# An antibody against a bacterial DUF3168 protein

The binder, an antibody Fv, covers a stretch of β-strands and neighbouring loops on a bacterial DUF3168 domain-containing protein. This surface has a hydrophobic patch at one side and many charged side chains elsewhere. All structures and outcomes here are computational: prediction, not an assay, decides how each mutant fares.

Target: MSVDTIEKAIRSILVNNSTVKAITTRCYPATLPQDPTYPLILFFKVTGNRDHHLQGPSGLAHPRFQVEAWATTYDAAKALANAIRGALDGYKGTVGTVVIGSILIESERDVYEDAVSCHRVIMDFFVWHSE

Starting design: VH: EVQLQESGPSLVKPSQTLSLTCSVTGVSVDEYQWNWIRKFPGNKFEYMGYIIALGITRYNPSLKSRISFTRDTSKNQFYLKLNSVTTEDTATYYCAIDTLDIWGAGTTVTVSS VL: DVVMTQSPVSLPVSLGDQASISCRSSQSLQDKRGVNFLHWFLQKPGQSPKLLIYKTSNPESGVPDRFSGSGSGTDFTFKISRVEAEDLGVYFCFQDFGTPETFGGGTKLEIK

Computed backbone of the complex, before any changes:
């Protein structure tokens, strides 16, 4: 299957990374399946600002992506978050037809979701790419 | 483009349940984070909580026993129910996406006899 | 709850003046990477709030460069370098680092 969008490229980087893969391959863009198995990764482009982050003469966007590690224990969520950061922060390369100039982590925060008894580690990344 | 619009009653009697709808266009309601916020008379805002993937919710503790959020992906809407309202729940209610990037226009609800 | 204290409550200015608004939180809003989860909104009369500055100093798309934010930890400042008539309204700070998320009490920007 061709990787021709930034979302498919990010998923491919994560699920093929050896450190991430050792923890989980459950990596979901935008929505989760019913009754998901933890740990898992949820990621999405931050809306409302997709193509309006343009700076500089190239005119290419560097959208923000929110990438989340979900796990039933704090330590497991942080371990997955560390693996995700290792896979994405500083990333540069071509995935399918998608050229990634850089991925840089911006921020990280922890949230506990009482309703499902899960820890979320929420990371924001800047992504510079062309397709 | 993403657009949000609140709808519901403008007047609710004390002890009743307030029900509001946020109608979403431009993106699917089963993605992203969907928030409810209210503004009291006197320009005081209160963040009420959110609903995210799988209908997972988190509520402001001050409202936790009285509030619930749900959504309907076929109508592309999400909902607020606030039980046992009092005059102190009189406010303008807003829905918003993600980290409050885009807001609806707001709907004013008065709680009185 | 994280208490957000804005000052002043009202800020009368002349067009072209600099405006400065303070927001102080009762707890640090800074993550381990040094990023502060403090945001600034404007609500103009008859309109819904609009996000101006996110994470202390980052302008939202389409926000004029006369708007800026700074600060760290518990002390934050929002500035308008040259006030224009369209800038009138109520400015709010908002934090989403601590739970529950909380807003400041607002600062009304008005022309003298």
């Amino acid at each position: 299957m061709s990787v021709d969008t930034i979302e498919k490229a990010i998923r491919s980087i994560l699920v093929n990374n050896s450190t991430v893969k050792a923890i989980t391959t459950r990596c979901y863009p935008a929505t989760l399946p019913q009754d998901p198995t933890y740990p898992l990764i949820l990621f999405f482009k931050v809306t409302g600002n997709r193509d309006h982050h343009l700076q500089g003469p190239s005119g290419l966007a560097h959208p923000r992506f929110q990438v989340e590690a979900w796990a039933t224990t704090y330590d497991a969520a942080k371990a997955l978050a560390n693996a995700i950061r290792g896979a994405l922060d500083g990333y540069k390369g071509t995935v399918g037809t998608v050229v990634i100039g850089s991925i840089l982590i911006e921020s990280e925060r922890d949230v506990y979701e009482d309703a499902v008894s899960c820890h979320r580690v929420i990371m924001d990344f800047f992504v510079w790419h062309s397709e | 483009e993403v657009q949000l619009q609140e709808s519901g009653p403008s007047l609710v009697k004390p002890s009743q349940t307030l029900s509001l709808t946020c109608s979403v266009t431009g993106v699917s309601v089963d993605e992203y984070q969907w928030n409810w916020i209210r503004k009291f008379p006197g320009n005081k805002f209160e963040y009420m909580g959110y609903i995210i993937a799988l209908g997972i919710t988190r509520y402001n503790p001050s409202l936790k026993s009285r509030i619930s959020f749900t959504r309907d992906t076929s109508k592309n809407q999400f909902y607020l129910k606030l039980n046992s309202v009092t005059t102190e729940d009189t406010a303008t209610y807003y829905c918003a996406i993600d980290t409050l990037d885009i807001w609806g226009a707001g709907t004013t609800v008065t709680v009185s006899s | 709850d994280v208490v957000m204290t804005q000052s002043p409550v009202s800020l009368p200015v002349s067009l072209g003046d600099q405006a400065s608004i303070s927001c102080r939180s009762s707890q640090s809003l800074q993550d381990k990477r040094g990023v502060n989860f403090l945001h600034w909104f404007l609500q103009k009369p008859g309109q819904s709030p609009k996000l101006l500055i996110y994470k202390t100093s980052n302008p939202e798309s389409g926000v004029p460069d006369r708007f800026s934010g700074s600060g760290s930890g518990t002390d934050f400042t929002f500035k308008i370098s040259r006030v224009e008539a369209e800038d009138l309204g109520v400015y709010f700070c908002f934090q989403d680092f601590g739970t529950p998320e909380t807003f400041g009490g607002g600062t009304k920007l008005e022309i003298k």

Numbering runs sequentially along each chain, not by an antibody scheme. Residues marked heavy or light are the binder's; all others are the target's.

## The heavy loops and the light framework

Heavy Ile56 in CDR-H2 rests on Trp70 and Val116, while heavy Asp98 in CDR-H3 grazes Phe44, Val46 and Thr47. What does heavy I56Y + D98N do?

Computed binding goes down sharply, and no reliable pose emerges. Tyrosine may be too bulky beside Trp70, but the two replacements cannot be separated.

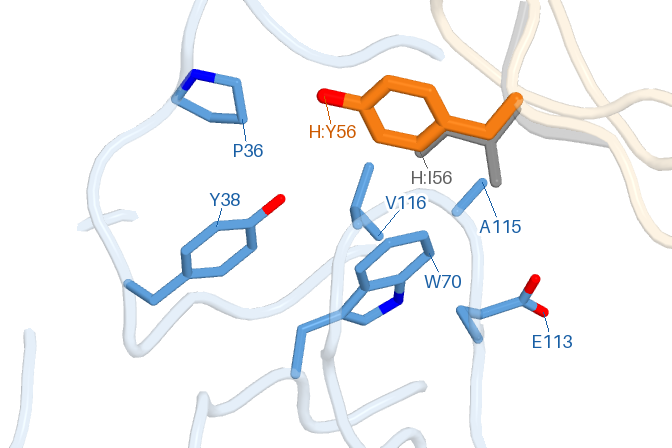
Heavy I56Y near Trp70 and Val116, with the old side chain gray, the new one orange and target residues blue. Each close-up shows one of several predicted models, with close polar atoms joined by dashes; the text counts only contacts that most of the models share.

Heavy Asp30 brushes Ala30 and Thr31, heavy Tyr50 hydrogen-bonds to Glu113 and Arg120, and light Tyr54 in the framework leans on Arg64. How does heavy D30Q + heavy Y50N + light Y54D fare?

It underperforms badly in silico, with no trustworthy placement. Two aromatic rings vanish together, and the short asparagine probably cannot reach the charged pair that heavy Tyr50 bridges.

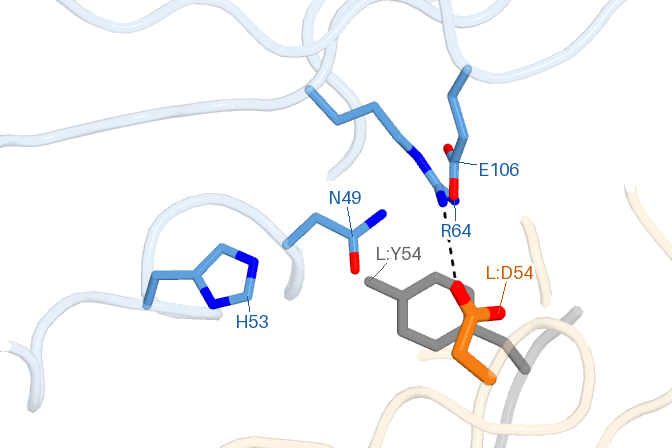
Light Y54D beside Arg64 and Glu106.

Heavy Asp101 lies at the fringe, near Thr47 and Asn49. What if it and light Tyr54, against Arg64, both grow, in heavy D101E + light Y54W?

Computed binding holds about level. The tryptophan keeps Arg64 and adds Phe126, the glutamate stays peripheral, and light Ser61 loses His52. There seems to be room for a larger ring, with no net benefit.

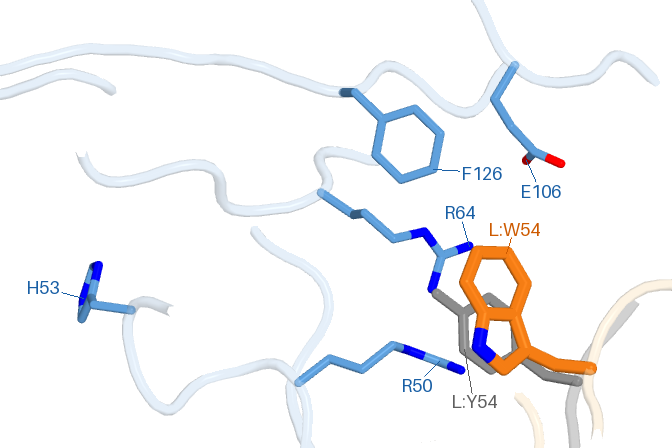
Light Y54W with Arg64 and Phe126.

Heavy Tyr50 bridges Glu113 and Arg120, and heavy Ile102 only skims Gly48. What follows from heavy Y50H + I102H?

Computed binding falls steeply, and the pose becomes uncertain. Histidine can form hydrogen bonds but has less reach than tyrosine, a plausible cause, though the second replacement may contribute.

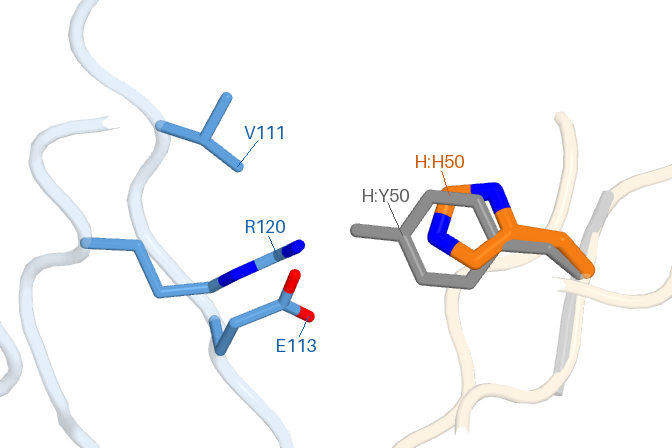
Heavy Y50H near Glu113 and Arg120, with the mutant laid onto the earlier design's pose.

## The light loops and the target's strands

In CDR-L1, light Asp31 hydrogen-bonds to the Glu108 backbone and light Phe37 covers Ser107 and Arg109. With heavy Ile102 at the margin by Gly48, how does heavy I102W + light D31N + light F37I compare?

The mutant underperforms by a wide margin in silico and cannot be placed with confidence. Asparagine is a weaker acceptor than aspartate, and isoleucine offers Arg109 no flat face. Either could matter, as could the added bulk of tryptophan.

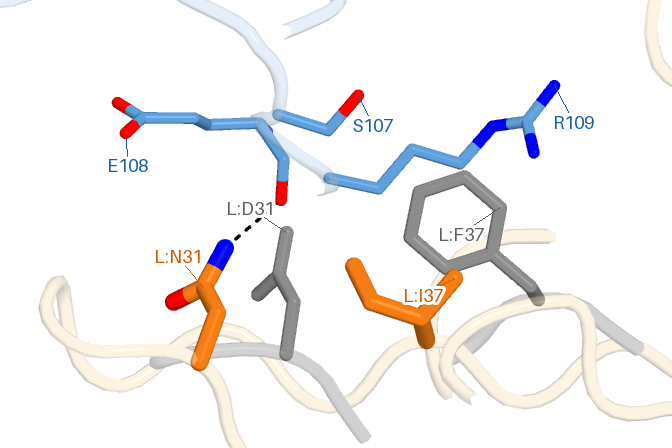
Light F37I + D31N along Ser107, Glu108 and Arg109.

Light Arg33 touches Ile105 and Ser107 and sits near Arg85, while light Phe97 in CDR-L3 lies against Arg109. What comes of light R33Y + F97Y?

Computed binding goes up strongly, making this the best design so far. Light Tyr33 hydrogen-bonds to Arg85 and nestles against it, Ile105, Ser107 and Glu108. Light Tyr97 keeps the Arg109 contact. Exchanging repulsion between two arginines for a hydrogen bond is the likely gain, although neither replacement is tested alone.

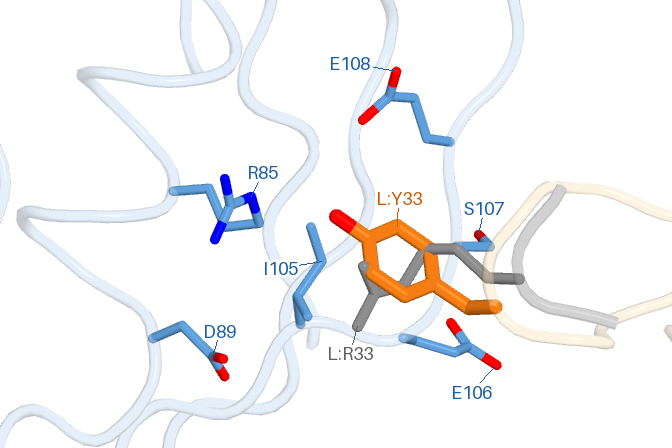
Light R33Y among Arg85, Ile105, Ser107 and Glu108.

Light Lys32 now forms a salt bridge with Glu108, close to the positive Lys78 and Arg85. Light Glu60 in CDR-L2 contacts Asn49, Arg50 and His52, hydrogen-bonding to the last two. What is the effect of light K32S + E60V?

Computed binding drops far below the best design so far. The serine makes no lasting contact, and the valine touches Asn49 and Arg50 without hydrogen bonds. Light Ser61 gains a backbone bond to Asn49, but the lost polar links apparently outweigh both that and the relief from like charges.

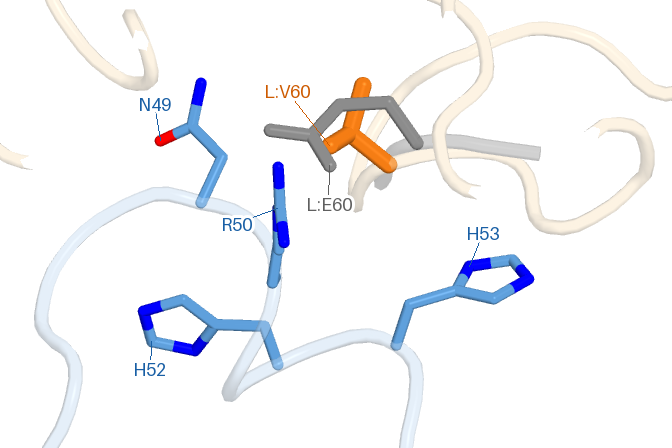
Light E60V beside Asn49, Arg50 and His52.

Heavy Thr99 hydrogen-bonds to Arg50, and light Val35 sits against Ser107. Where does heavy T99S + light V35S land?

It outperforms in silico, and both serines are carried forward. Heavy Ser99 only grazes Arg50, but light Ser35 keeps Ser107 and adds a hydrogen bond to the Glu106 backbone. A small hydroxyl suits an exposed strand edge, which may explain the pair's gain.

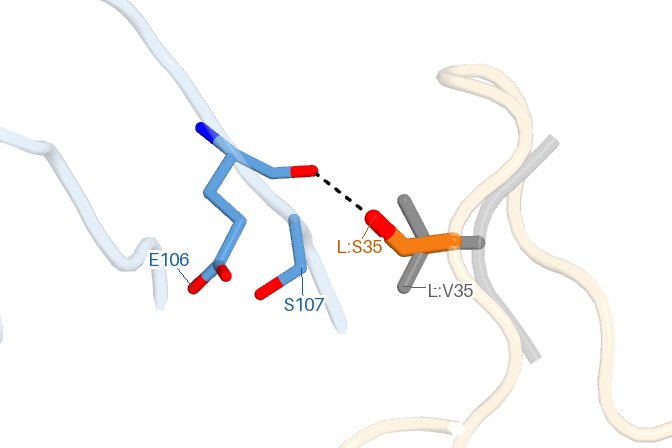
Light V35S next to Glu106 and Ser107.

## The heavy chain around Trp70 and Phe44

Heavy Ile52 contacts Trp70 and Arg120, and heavy Leu54 contacts Leu32 and Pro36. What happens when one grows and the other shrinks, in heavy I52W + L54G?

Computed binding goes down a long way. The tryptophan reaches Leu42, Phe44 and Trp70 but leaves Arg120, and the glycine hardly meets Leu32. Lost packing on that loop, extra flexibility or crowding by the large ring could be responsible.

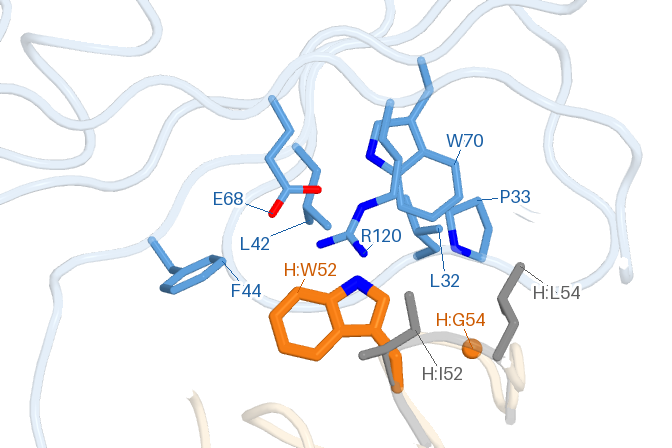
Heavy I52W + L54G near Leu32, Leu42, Phe44 and Trp70.

Heavy Tyr50 still bonds to Glu113 and Arg120, and heavy Thr57 just brushes Glu113 and Ala115. How does heavy Y50F + T57D perform?

This mutant underperforms severely in silico. Without a hydroxyl, the ring scarcely touches either partner, and the aspartate only skims Ala115. New salt bridges, from heavy Arg58 to Glu113 and light Asp96 to Arg109, do not compensate, and packing on Phe44 and Pro36 is lost. The hydroxyl looks important, though placing an acid near Glu113 may also hurt.

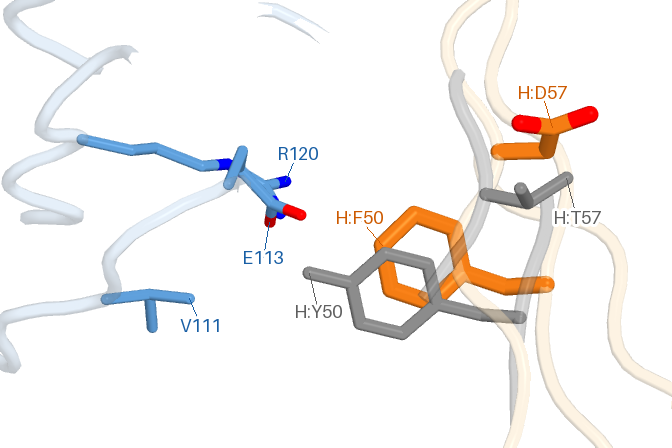
Heavy Y50F + T57D with Val111, Glu113 and Arg120.

Heavy Tyr32 in CDR-H1 covers Phe44 and Thr47, heavy Ile56 meets Trp70, Glu113 and Val116, and heavy Asp101 now pairs with Arg50. What does heavy Y32S + I56W + D101Q bring?

Computed binding goes down. The serine loses Phe44, the tryptophan keeps Trp70 and Val116 but not Glu113, and the glutamine gives up the salt bridge. Each could cost something.

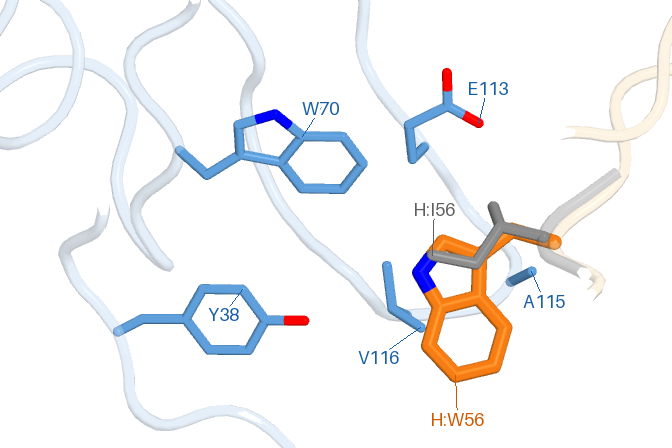
Heavy I56W beside Trp70, Glu113 and Val116.

What about heavy Y32F + D101N, which again alters the ring on Phe44 and Thr47 and the acid paired with Arg50?

In silico, it roughly ties the best design so far. Phenylalanine keeps both contacts, while asparagine loses the salt bridge. Both the hydroxyl and the charge thus seem dispensable, pointing to the missing ring or the added tryptophan in the previous mutant.

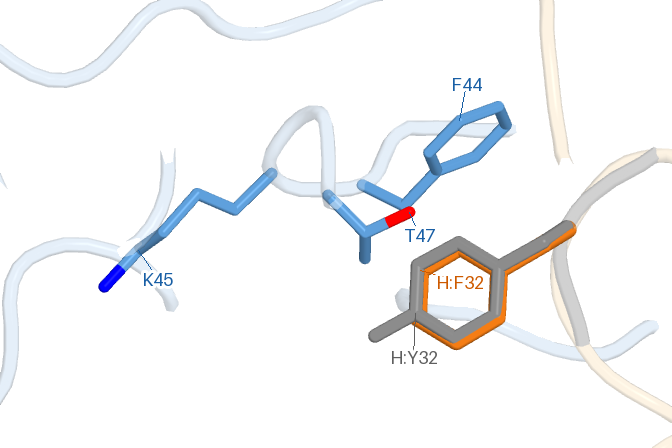
Heavy Y32F against Phe44 and Thr47.

## Around Arg85 and Arg50

Light Asp31 holds the Glu108 backbone, light Tyr33 bonds to Arg85, and light Tyr54 lies on Arg50 and Arg64. What results from light D31N + Y33W + Y54W?

Computed binding plunges, leaving no dependable pose. Light Y54W was tolerated earlier, so suspicion falls on CDR-L1. Tryptophan lacks the hydroxyl that engages Arg85, and both mutants carrying light D31N lose their pose.

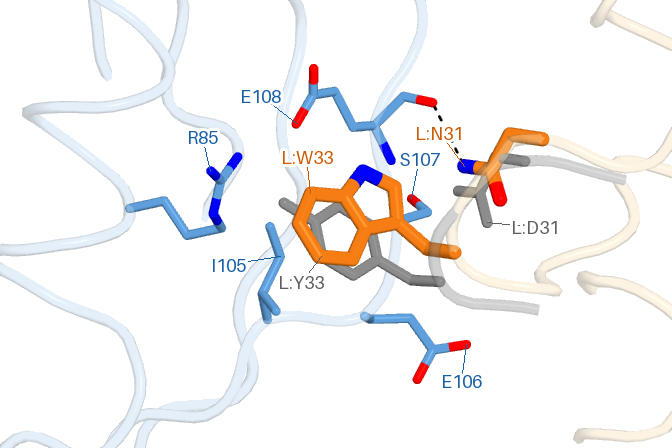
Light Y33W + D31N near Arg85, Ser107 and Glu108.

Light Glu60 now bonds to the backbone of Asn49 and Arg50, and light Ser61 bonds to His53. How does light E60S + S61L turn out?

Computed binding is essentially unchanged. The serine hardly reaches Asn49, but the leucine lies against it and makes a backbone hydrogen bond, while light Tyr54 gains a bond to Arg64. This edge seems able to trade contacts, hinting that light Lys32 mattered in the earlier K32S + E60V mutant.

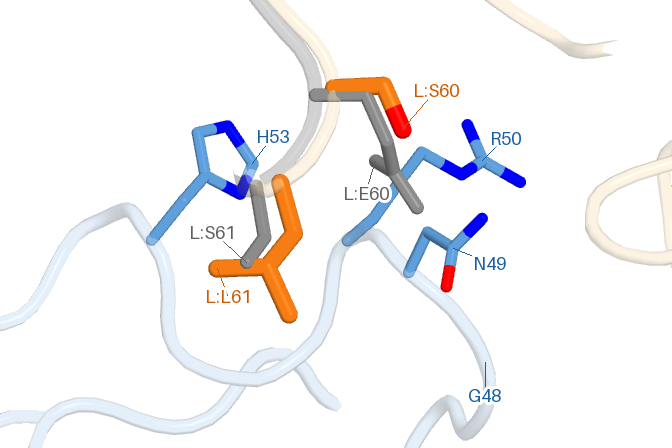
Light E60S + S61L beside Asn49, Arg50 and His53.

Heavy Tyr50 links Glu113 with Arg120, and light Tyr54 rests on Arg50 and Arg64. What if both become nonpolar, in heavy Y50I + light Y54F?

The pair underperforms in silico. The isoleucine has no stable contact, and the phenylalanine keeps only Arg50. Heavy Gln33 and heavy Arg58 take over bonding to Arg120 and Glu113, but packing on Ala30, Pro36 and Phe44 disappears. Heavy Tyr50 may therefore help seat its whole chain.

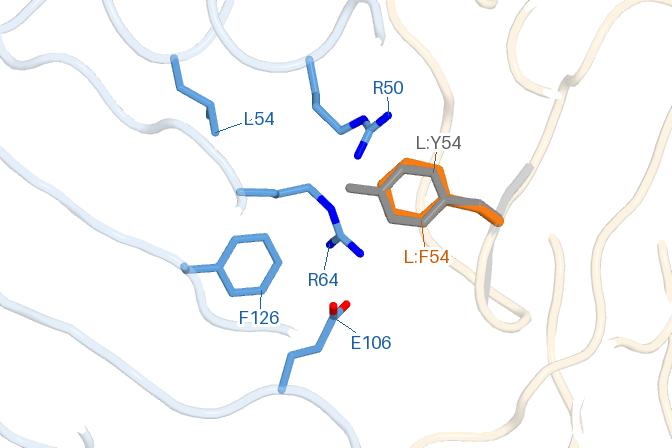
Light Y54F near Arg50 and Arg64.

Light Tyr33 engages Arg85 and the strand around Ser107, while light Glu60 and light Ser61 hold Asn49, Arg50 and His53. What does light Y33K + E60D + S61G do?

Computed binding declines. The lysine puts positive charge back near Arg85 and packs only against Ile105, and light Lys32 loses its salt bridge. The aspartate and glycine still make backbone bonds to Arg50 and Asn49, so the lysine is the likelier cause.

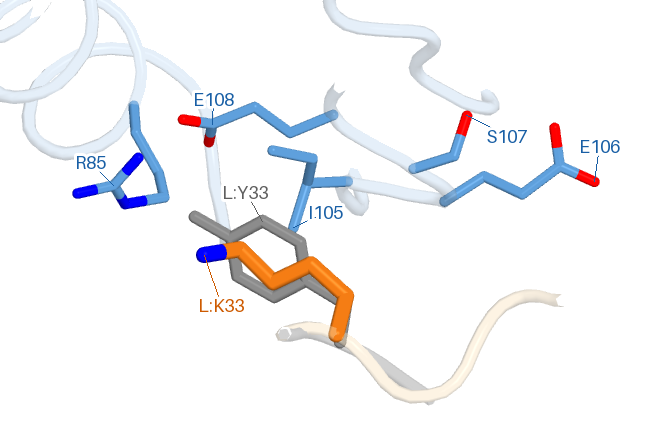
Light Y33K with Arg85, Ile105 and Glu108.

## The Leu32 loop and nearby strands

Heavy Ala53 touches Leu32, heavy Leu54 touches Leu32 and Pro36, and heavy Asp98 now bonds to the Thr47 backbone. How does heavy A53V + L54R + D98Q compare?

It outperforms the best design so far in silico, and all three replacements stay. The valine contacts Thr31, Leu32, Leu42 and Trp70, and the arginine lies along Leu32, Pro33 and Gln34. The glutamine rests on Phe44 and hydrogen-bonds to Gln66, perhaps through a reach that the earlier asparagine lacked. Fuller packing probably helps, but the credit cannot be divided.

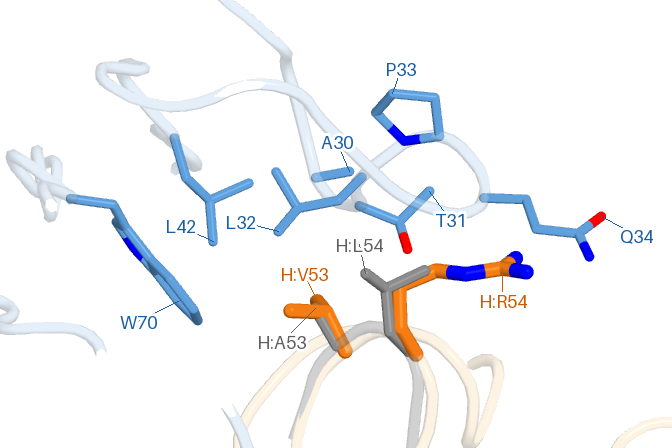
Heavy L54R + A53V among Thr31, Leu32, Pro33, Gln34, Leu42 and Trp70.

## The whole interface

That mutant is the best overall, with a confidently predicted interface and computed binding far above the start. It carries heavy A53V + L54R + D98Q + T99S and light R33Y + V35S + F97Y.

Final design: VH: EVQLQESGPSLVKPSQTLSLTCSVTGVSVDEYQWNWIRKFPGNKFEYMGYIIVRGITRYNPSLKSRISFTRDTSKNQFYLKLNSVTTEDTATYYCAIQSLDIWGAGTTVTVSS VL: DVVMTQSPVSLPVSLGDQASISCRSSQSLQDKYGSNFLHWFLQKPGQSPKLLIYKTSNPESGVPDRFSGSGSGTDFTFKISRVEAEDLGVYFCFQDYGTPETFGGGTKLEIK

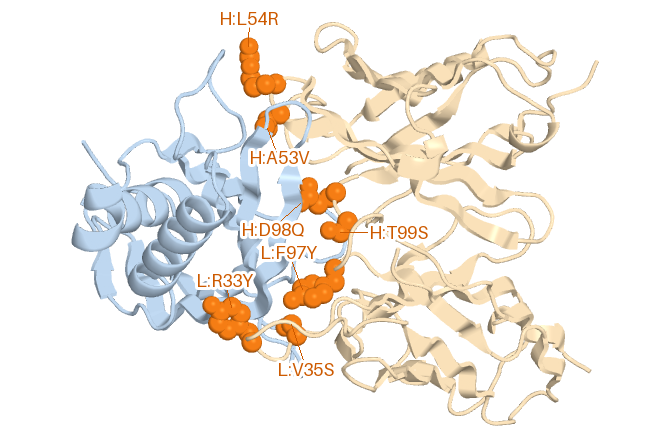
The final complex, with the target pale blue, the binder pale orange and side chains that differ from the start as orange spheres.

Since every mutant combines replacements, single-position preferences are inferences. On the heavy chain, the predictions favor Tyr50 bridging the target's Glu113 and Arg120, and an aromatic ring at position 32 over Phe44. They favor medium-sized aliphatic side chains at heavy 52, 53 and 56 around Trp70, a long side chain at heavy 54 along the Leu32 loop, and glutamine at heavy 98 reaching Gln66.

On the light chain, they favor tyrosine at 33 facing Arg85, with Asp31 and Ser35 bonding to the strand backbone and Lys32 pairing with Glu108. Rings at light 37 and 97 cover Arg109, and light Lys55, never varied, pairs with Glu106 and Asp124. Heavy 101 and light 60 and 61 appear more forgiving.

The predictions argue against positive charge at light 33, large aromatics at heavy 52 or 56, glycine at heavy 54, and any of the tested substitutes for heavy Tyr50 or light Asp31.